Interviewer: How does a nanobody grip a site where greasy side chains lie among acidic groups and exposed backbone? That is the problem posed by this antibiotic biosynthesis monooxygenase from Hyphomicrobiales.

The target sequence is: MAVTYLIKFNVLQDRRERFLALLEGVLDAMRSEPMFREAMLHQDPASDSRFMLYETWDNHDDVVNVQLHRPYRRAWHEALPALLAEDRDITIWQPLRADRAQPKA

The starting nanobody is: EVQLVESGGGVVQPGGSLRLSCAASGFTFSKKFMYWYRQAAGIERELIAAISNNGYPFYVDSVKGRFTISRDNSENTMYLQMNSLRAEDTGLYYCATDKGNFDFFGKQYWGQGTLVTVSS

Co-folded model of the target and the binder:
């Protein structure tokens, strides 16, 4: 069953560039995963150190058993505690409906 | 200070049931993912079940359909209902949490464990 992870980050001011470089490396690599569906990274307009990411996968078991253990996530996981002002806020949802604008001509 | 206290372990015959509890304090329980680990003699601890802060569960294949993880955020307590117990379920059962929610590379916090023995 598909799942969406809603993740909020509060990054230390002097660590933003490193945080984004590592996260974007993970996002780039995970695009090729067979179970990956979509992700969208957001920045808080009121604070340049706060970010929100949602990502949707085909099932939660694959994320726990396979995705969290991918070698391309190691540098990210090891660095992350030193980049954050507080722990990540992660909640897990089941997607019910996704809508995208039609391409314009 | 983070404290995790497991209870409910004991001796049970194969096919029997036990319900483990984990009382948590020293952190905002409702914001944390919680885990059950199991350690058989001579083996490293293995993750067997997890539950997100909003109640989404995970189970390893060896316990799927037999074990049910749950939480009561108003009581700062996590549970593991274990049914259809087998001899291979024998071990020390630990309640755990981590700093980053599914961040197995970060600091983890553990209880002392509660012993489950499945024998005839």

Designer: Every structure and binding effect discussed here is computed rather than measured. Numbering runs sequentially along each chain, without an antibody scheme.

At the start, binder F33, S52 and Y56 gather around target strand residue I92, whose backbone hydrogen bonds to binder N54. Binder F58 and F102 lie against the helical stretch around target V64, and the CDR3 backbone hydrogen bonds to target R88. Salt bridges join binder K32 to target D87 and binder K64 to target D61.

Interviewer: The first step is Y56L, in CDR2. What happens?

Designer: Predicted affinity decreases sharply. The tyrosine rests against target V3, H60, I92 and Q94, whereas the leucine variant has no reliable docked structure. A shorter, branched side chain probably cannot span that patch as the ring does. The starting sequence remains the working design.

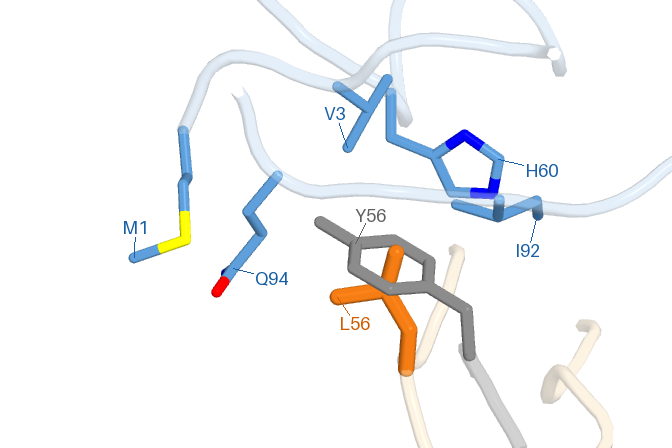
Binder swap Y56L, with the old side chain gray, the new one orange and target residues, including V3, H60, I92 and Q94, blue. The close-ups each come from a single predicted structure, whose polar contacts are dashed; only those that persist from model to model count as bonds in the text.

Interviewer: What about F104L, in CDR3?

Designer: It outperforms the start in silico and becomes the working design. Phenylalanine only grazes target L68 and H69, while leucine settles against L68, perhaps fitting the helix more easily. Binder F102 also reaches target Y5, and binder N101 adds a hydrogen bond to the target R88 backbone. Binder K99 trades its salt bridge with target D87 for contact with P81, and binder F105 leaves target H77.

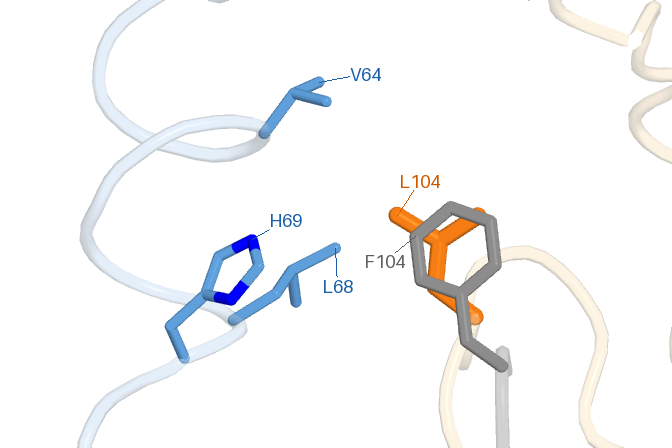
Binder swap F104L beside target V64, L68 and H69.

Interviewer: How does N53W fare in CDR2?

Designer: It is predicted to diminish binding greatly, so N53 stays. The asparagine hydrogen bonds to the backbone of target I90, and with tryptophan no convincing complex emerges. There may be too little room beside that strand for so large a ring.

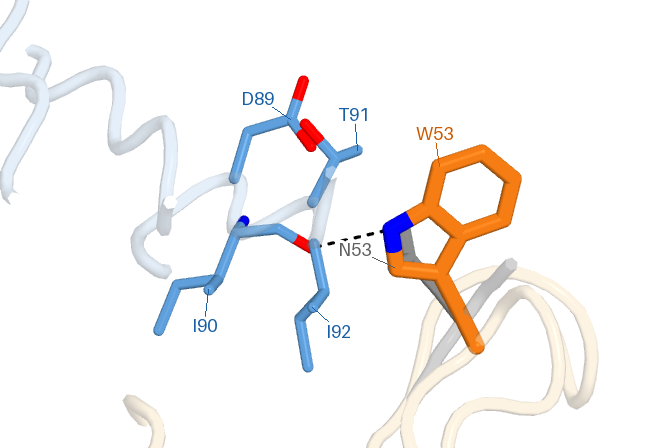
Binder swap N53W beside target D89, I90, T91 and I92.

Interviewer: F102Y adds a hydroxyl in CDR3. What follows?

Designer: It underperforms by a wide margin in silico and is dropped. Phenylalanine nestles among target Y5, H60, V63, V64 and L68, but tyrosine keeps only L68. Binder K99 also loses target P81, and binder G100 loses its backbone hydrogen bond to target R88. The likely reason is that this largely hydrophobic pocket cannot accommodate a polar tip.

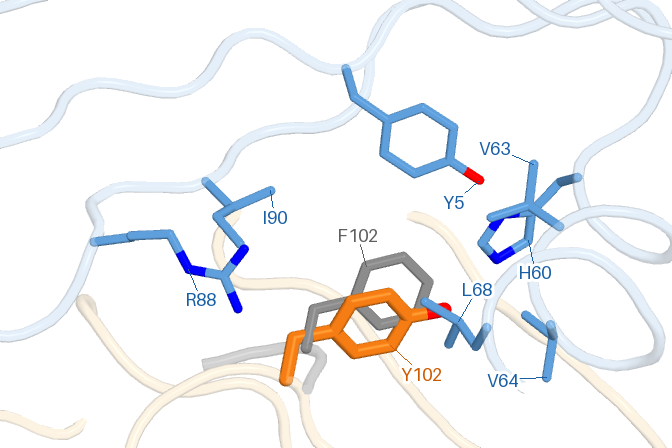
Binder swap F102Y with target residues including Y5, H60, V63, V64 and L68.

Interviewer: And P57Q, in CDR2?

Designer: Predicted affinity decreases steeply, and proline is retained. It only brushes target H60, and glutamine finds no lasting partner. Its neighbours lose ground, though: binder Y56 lets go of target Q94, and binder F58 of target V64 and N65. Proline's rigid backbone may position the aromatic rings on either side.

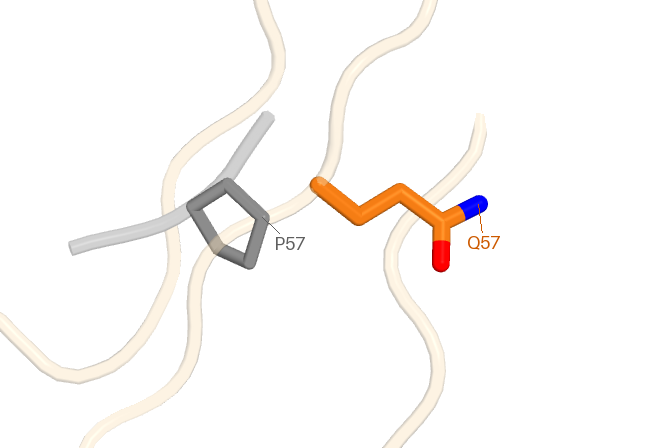
Binder swap P57Q, with no target residue near enough to draw.

Interviewer: What does F33V do in CDR1?

Designer: It heavily underperforms the working design in silico and is discarded. Phenylalanine covers target I90 and I92, while the valine variant cannot be placed with confidence. Valine is also hydrophobic, but presumably too short to cover those isoleucines.

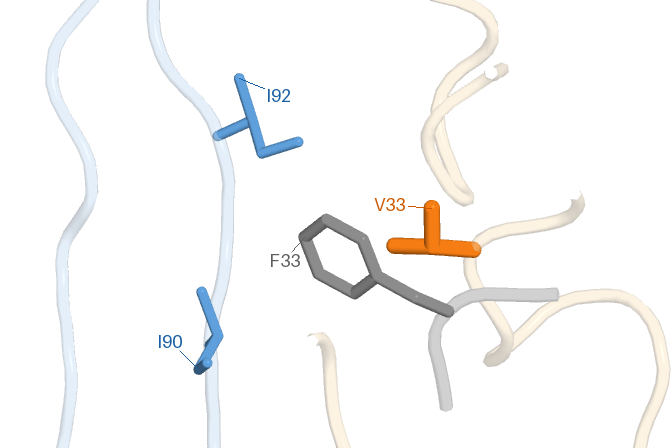
Binder swap F33V beside target I90 and I92.

Interviewer: How about Y56H?

Designer: This swap is predicted to diminish binding substantially, so tyrosine stays. Histidine keeps target H60 and I92 but gives up V3 and Q94, although binder F105 regains target H77. The smaller, more polar ring seems to cover too little of the patch.

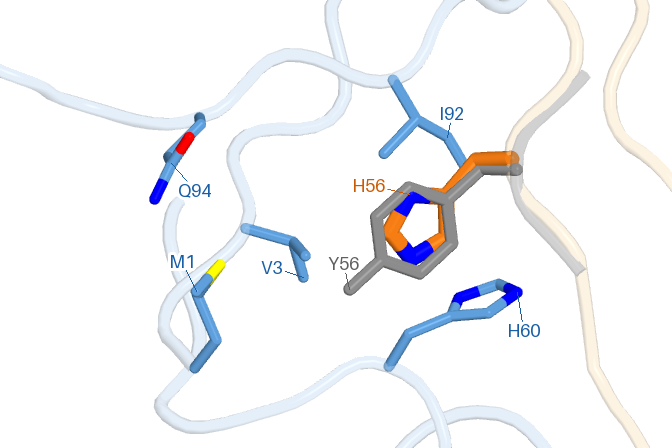
Binder swap Y56H with target M1, V3, H60, I92 and Q94.

Interviewer: What comes of P57G?

Designer: Predicted affinity decreases, though less than with glutamine, and the working design is unchanged. Proline's light touch on target H60 gives way to no stable contact. Binder N53 gains a hydrogen bond to target D89, and binder F58 and F105 pick up target H60 and H77, respectively. However, F58 loses target N65, and binder K99 loses target P81. Both replacements fit the idea that proline holds CDR2 in shape.

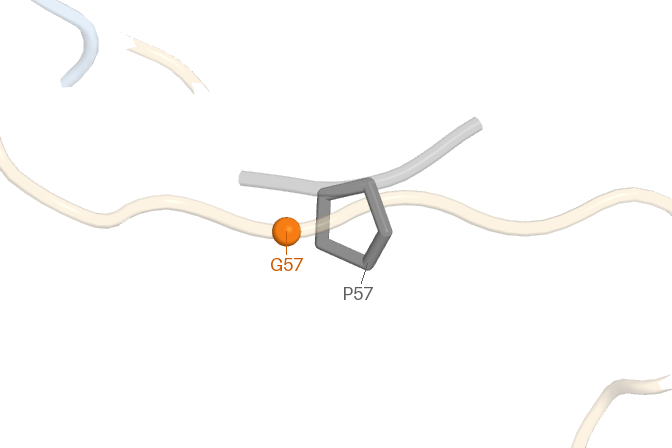
Binder swap P57G, with no target residue within drawing distance.

Interviewer: Y56E introduces a negative charge. What is the result?

Designer: A large decrease in predicted affinity, so it is set aside. Where tyrosine spans target V3, H60, I92 and Q94, glutamate yields no dependable binding arrangement. It removes the ring, and burying a carboxylate against valine and isoleucine is probably costly.

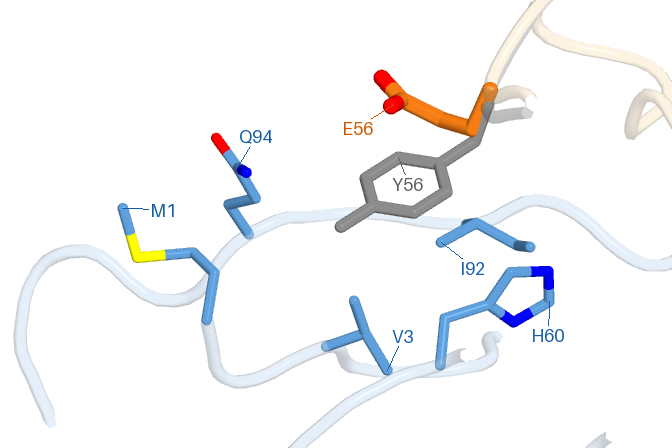
Binder swap Y56E, laid onto the earlier design's pose, with target M1, V3, H60, I92 and Q94.

Interviewer: And L104D, in CDR3?

Designer: It underperforms severely in silico, and leucine is kept. Leucine leans on target L68, but the aspartate variant has no trustworthy placement. A short, charged side chain that prefers water is plausibly a poor partner for that greasy spot.

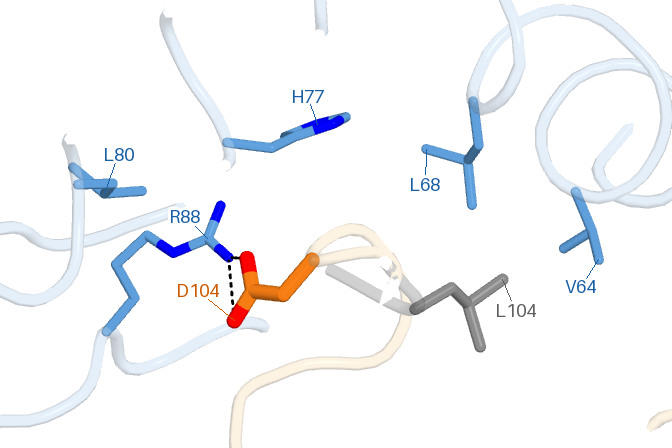
Binder swap L104D with target V64, L68, H77, L80 and R88.

Interviewer: Y56R introduces a positive charge. How does it compare?

Designer: It is predicted to diminish binding sharply and is not adopted. No credible complex appears, so there are no new contacts to compare with the tyrosine's. Arginine has ample length, which suggests that the patch around target V3 and I92 needs a flat, uncharged surface as well as reach.

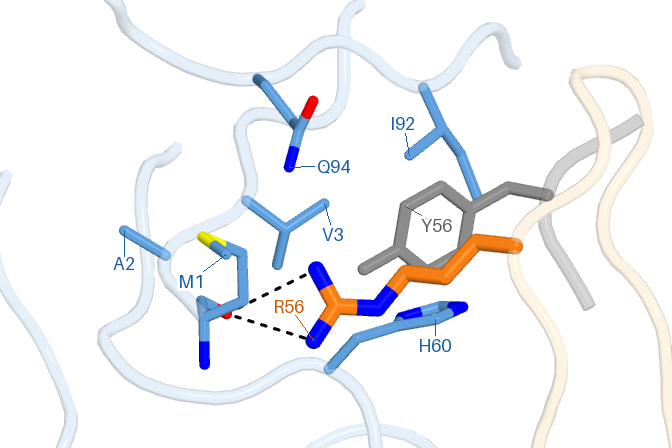
Binder swap Y56R with target residues including V3, H60, I92 and Q94.

Interviewer: What happens with K99P, in CDR3?

Designer: Predicted affinity decreases greatly, so lysine remains. It lies against target P81, while the proline variant's position on the target is uncertain. Proline restricts the backbone and removes an amide hydrogen, which could distort the adjoining stretch that hydrogen bonds to target R88.

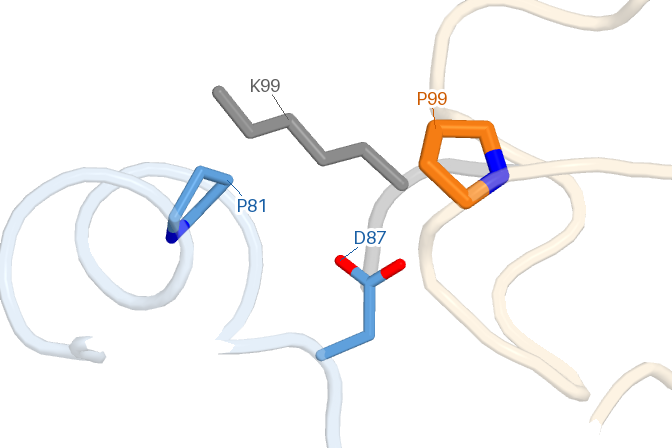
Binder swap K99P beside target P81 and D87.

Interviewer: And its neighbour, G100S?

Designer: That swap is predicted to boost binding, and it joins F104L in the working design. Glycine makes a backbone hydrogen bond to target R88, whereas serine merely skims target L80, P81 and D87. Binder N101 gains a backbone hydrogen bond to target D87, and binder K99 leaves target P81. Serine's own contacts hardly explain the gain; it may favor a loop shape that pairs better with the target.

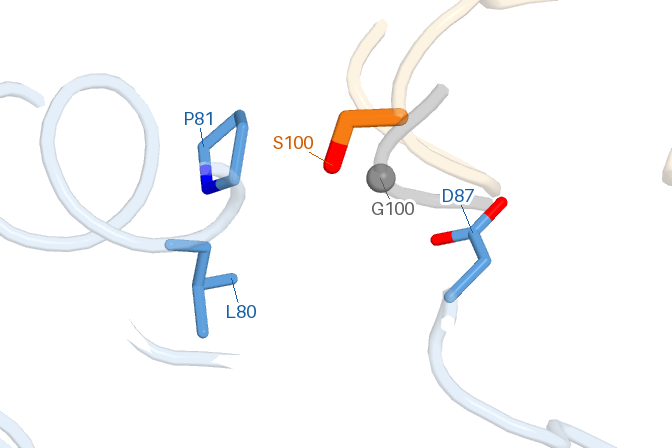
Binder swap G100S beside target L80, P81 and D87.

Interviewer: Y56F removes a hydroxyl. What does that do?

Designer: It underperforms the working design by a long way in silico, so Y56 stays. Phenylalanine retains target V3, H60 and I92 but loses Q94, and binder F58 exchanges target N65 for H60. A ring alone is apparently insufficient. The hydroxyl may supply reach or polarity near target Q94, though no specific hydrogen bond is evident.

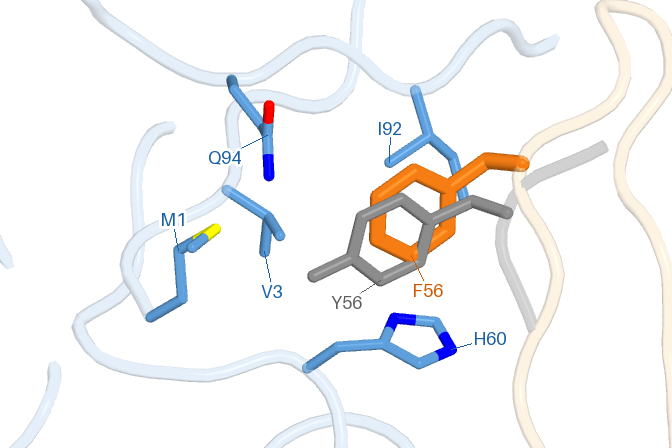
Binder swap Y56F with target M1, V3, H60, I92 and Q94.

Interviewer: How does F105V turn out in CDR3?

Designer: Predicted affinity increases, and the swap is carried forward. By this step, phenylalanine sits against target L68 and H69. Valine keeps only H69, and binder N53 loses its hydrogen bond to the target I90 backbone. Those contacts do not explain the improvement, although less bulk might ease the loop's fit against the helix.

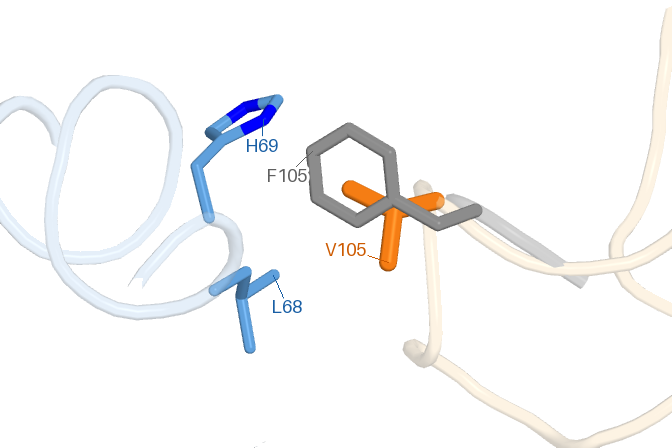
Binder swap F105V beside target L68 and H69.

Interviewer: What about D103Y, in the same loop?

Designer: It is predicted to diminish binding greatly, and aspartate is retained. Aspartate rests against target H77, while tyrosine contacts target H60, V64 and L68 and hydrogen bonds to H60. Binder N53 recovers its bond to the target I90 backbone, binder S100 meets target P81, and binder F58 trades target N65 for H60. But binder F102 loses target H60, and binder N101 loses its backbone bond to target D87. The new ring may compete for the surface F102 already occupies, disturbing the loop despite the added contacts.

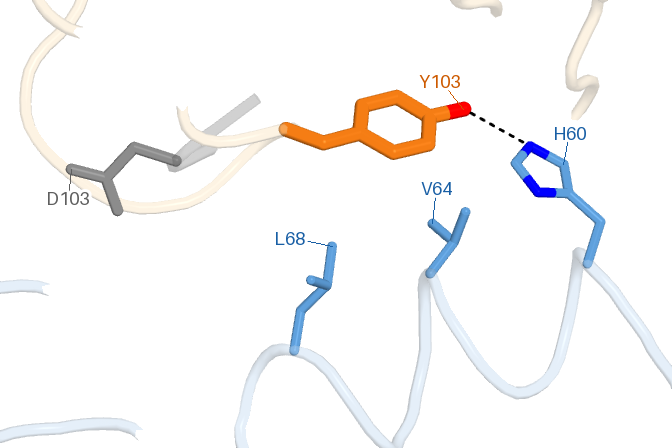
Binder swap D103Y, with the old binder laid onto the new pose, beside target H60, V64 and L68.

Interviewer: Which design comes out on top?

Designer: The one carrying F104L, G100S and F105V. It far outperforms the start in silico, and its interface is predicted with confidence.

Its sequence is: EVQLVESGGGVVQPGGSLRLSCAASGFTFSKKFMYWYRQAAGIERELIAAISNNGYPFYVDSVKGRFTISRDNSENTMYLQMNSLRAEDTGLYYCATDKSNFDLVGKQYWGQGTLVTVSS

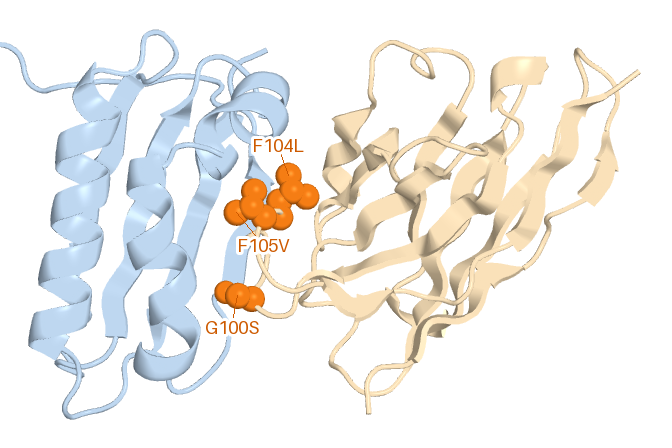
The whole final complex, with the target pale blue, the binder pale orange and side chains that differ from the start as orange spheres.

Interviewer: So what does this target want from a binder?

Designer: The predictions favor closely matched aromatic anchors: binder F33 over target I90 and I92, binder Y56 across target V3, H60, I92 and Q94, and binder F102 between target Y5 and the helical face. The hydroxyl is favored at binder position 56 and disfavored at 102. Around these anchors, they favor binder P57, compact N53 and S100, probably for loop shape and fit, and modest hydrophobic side chains, binder L104 and V105, against target L68 and H69.

The best model also keeps hydrogen bonds from binder N54 and N101 and the salt bridges to target D87 and D61, though no swap tests those residues directly. On the binder, the predictions argue against charge at 56 or 104, smaller side chains at 33 or 56, bulky rings at 53 or 103, replacing the proline at 57, and introducing one at 99.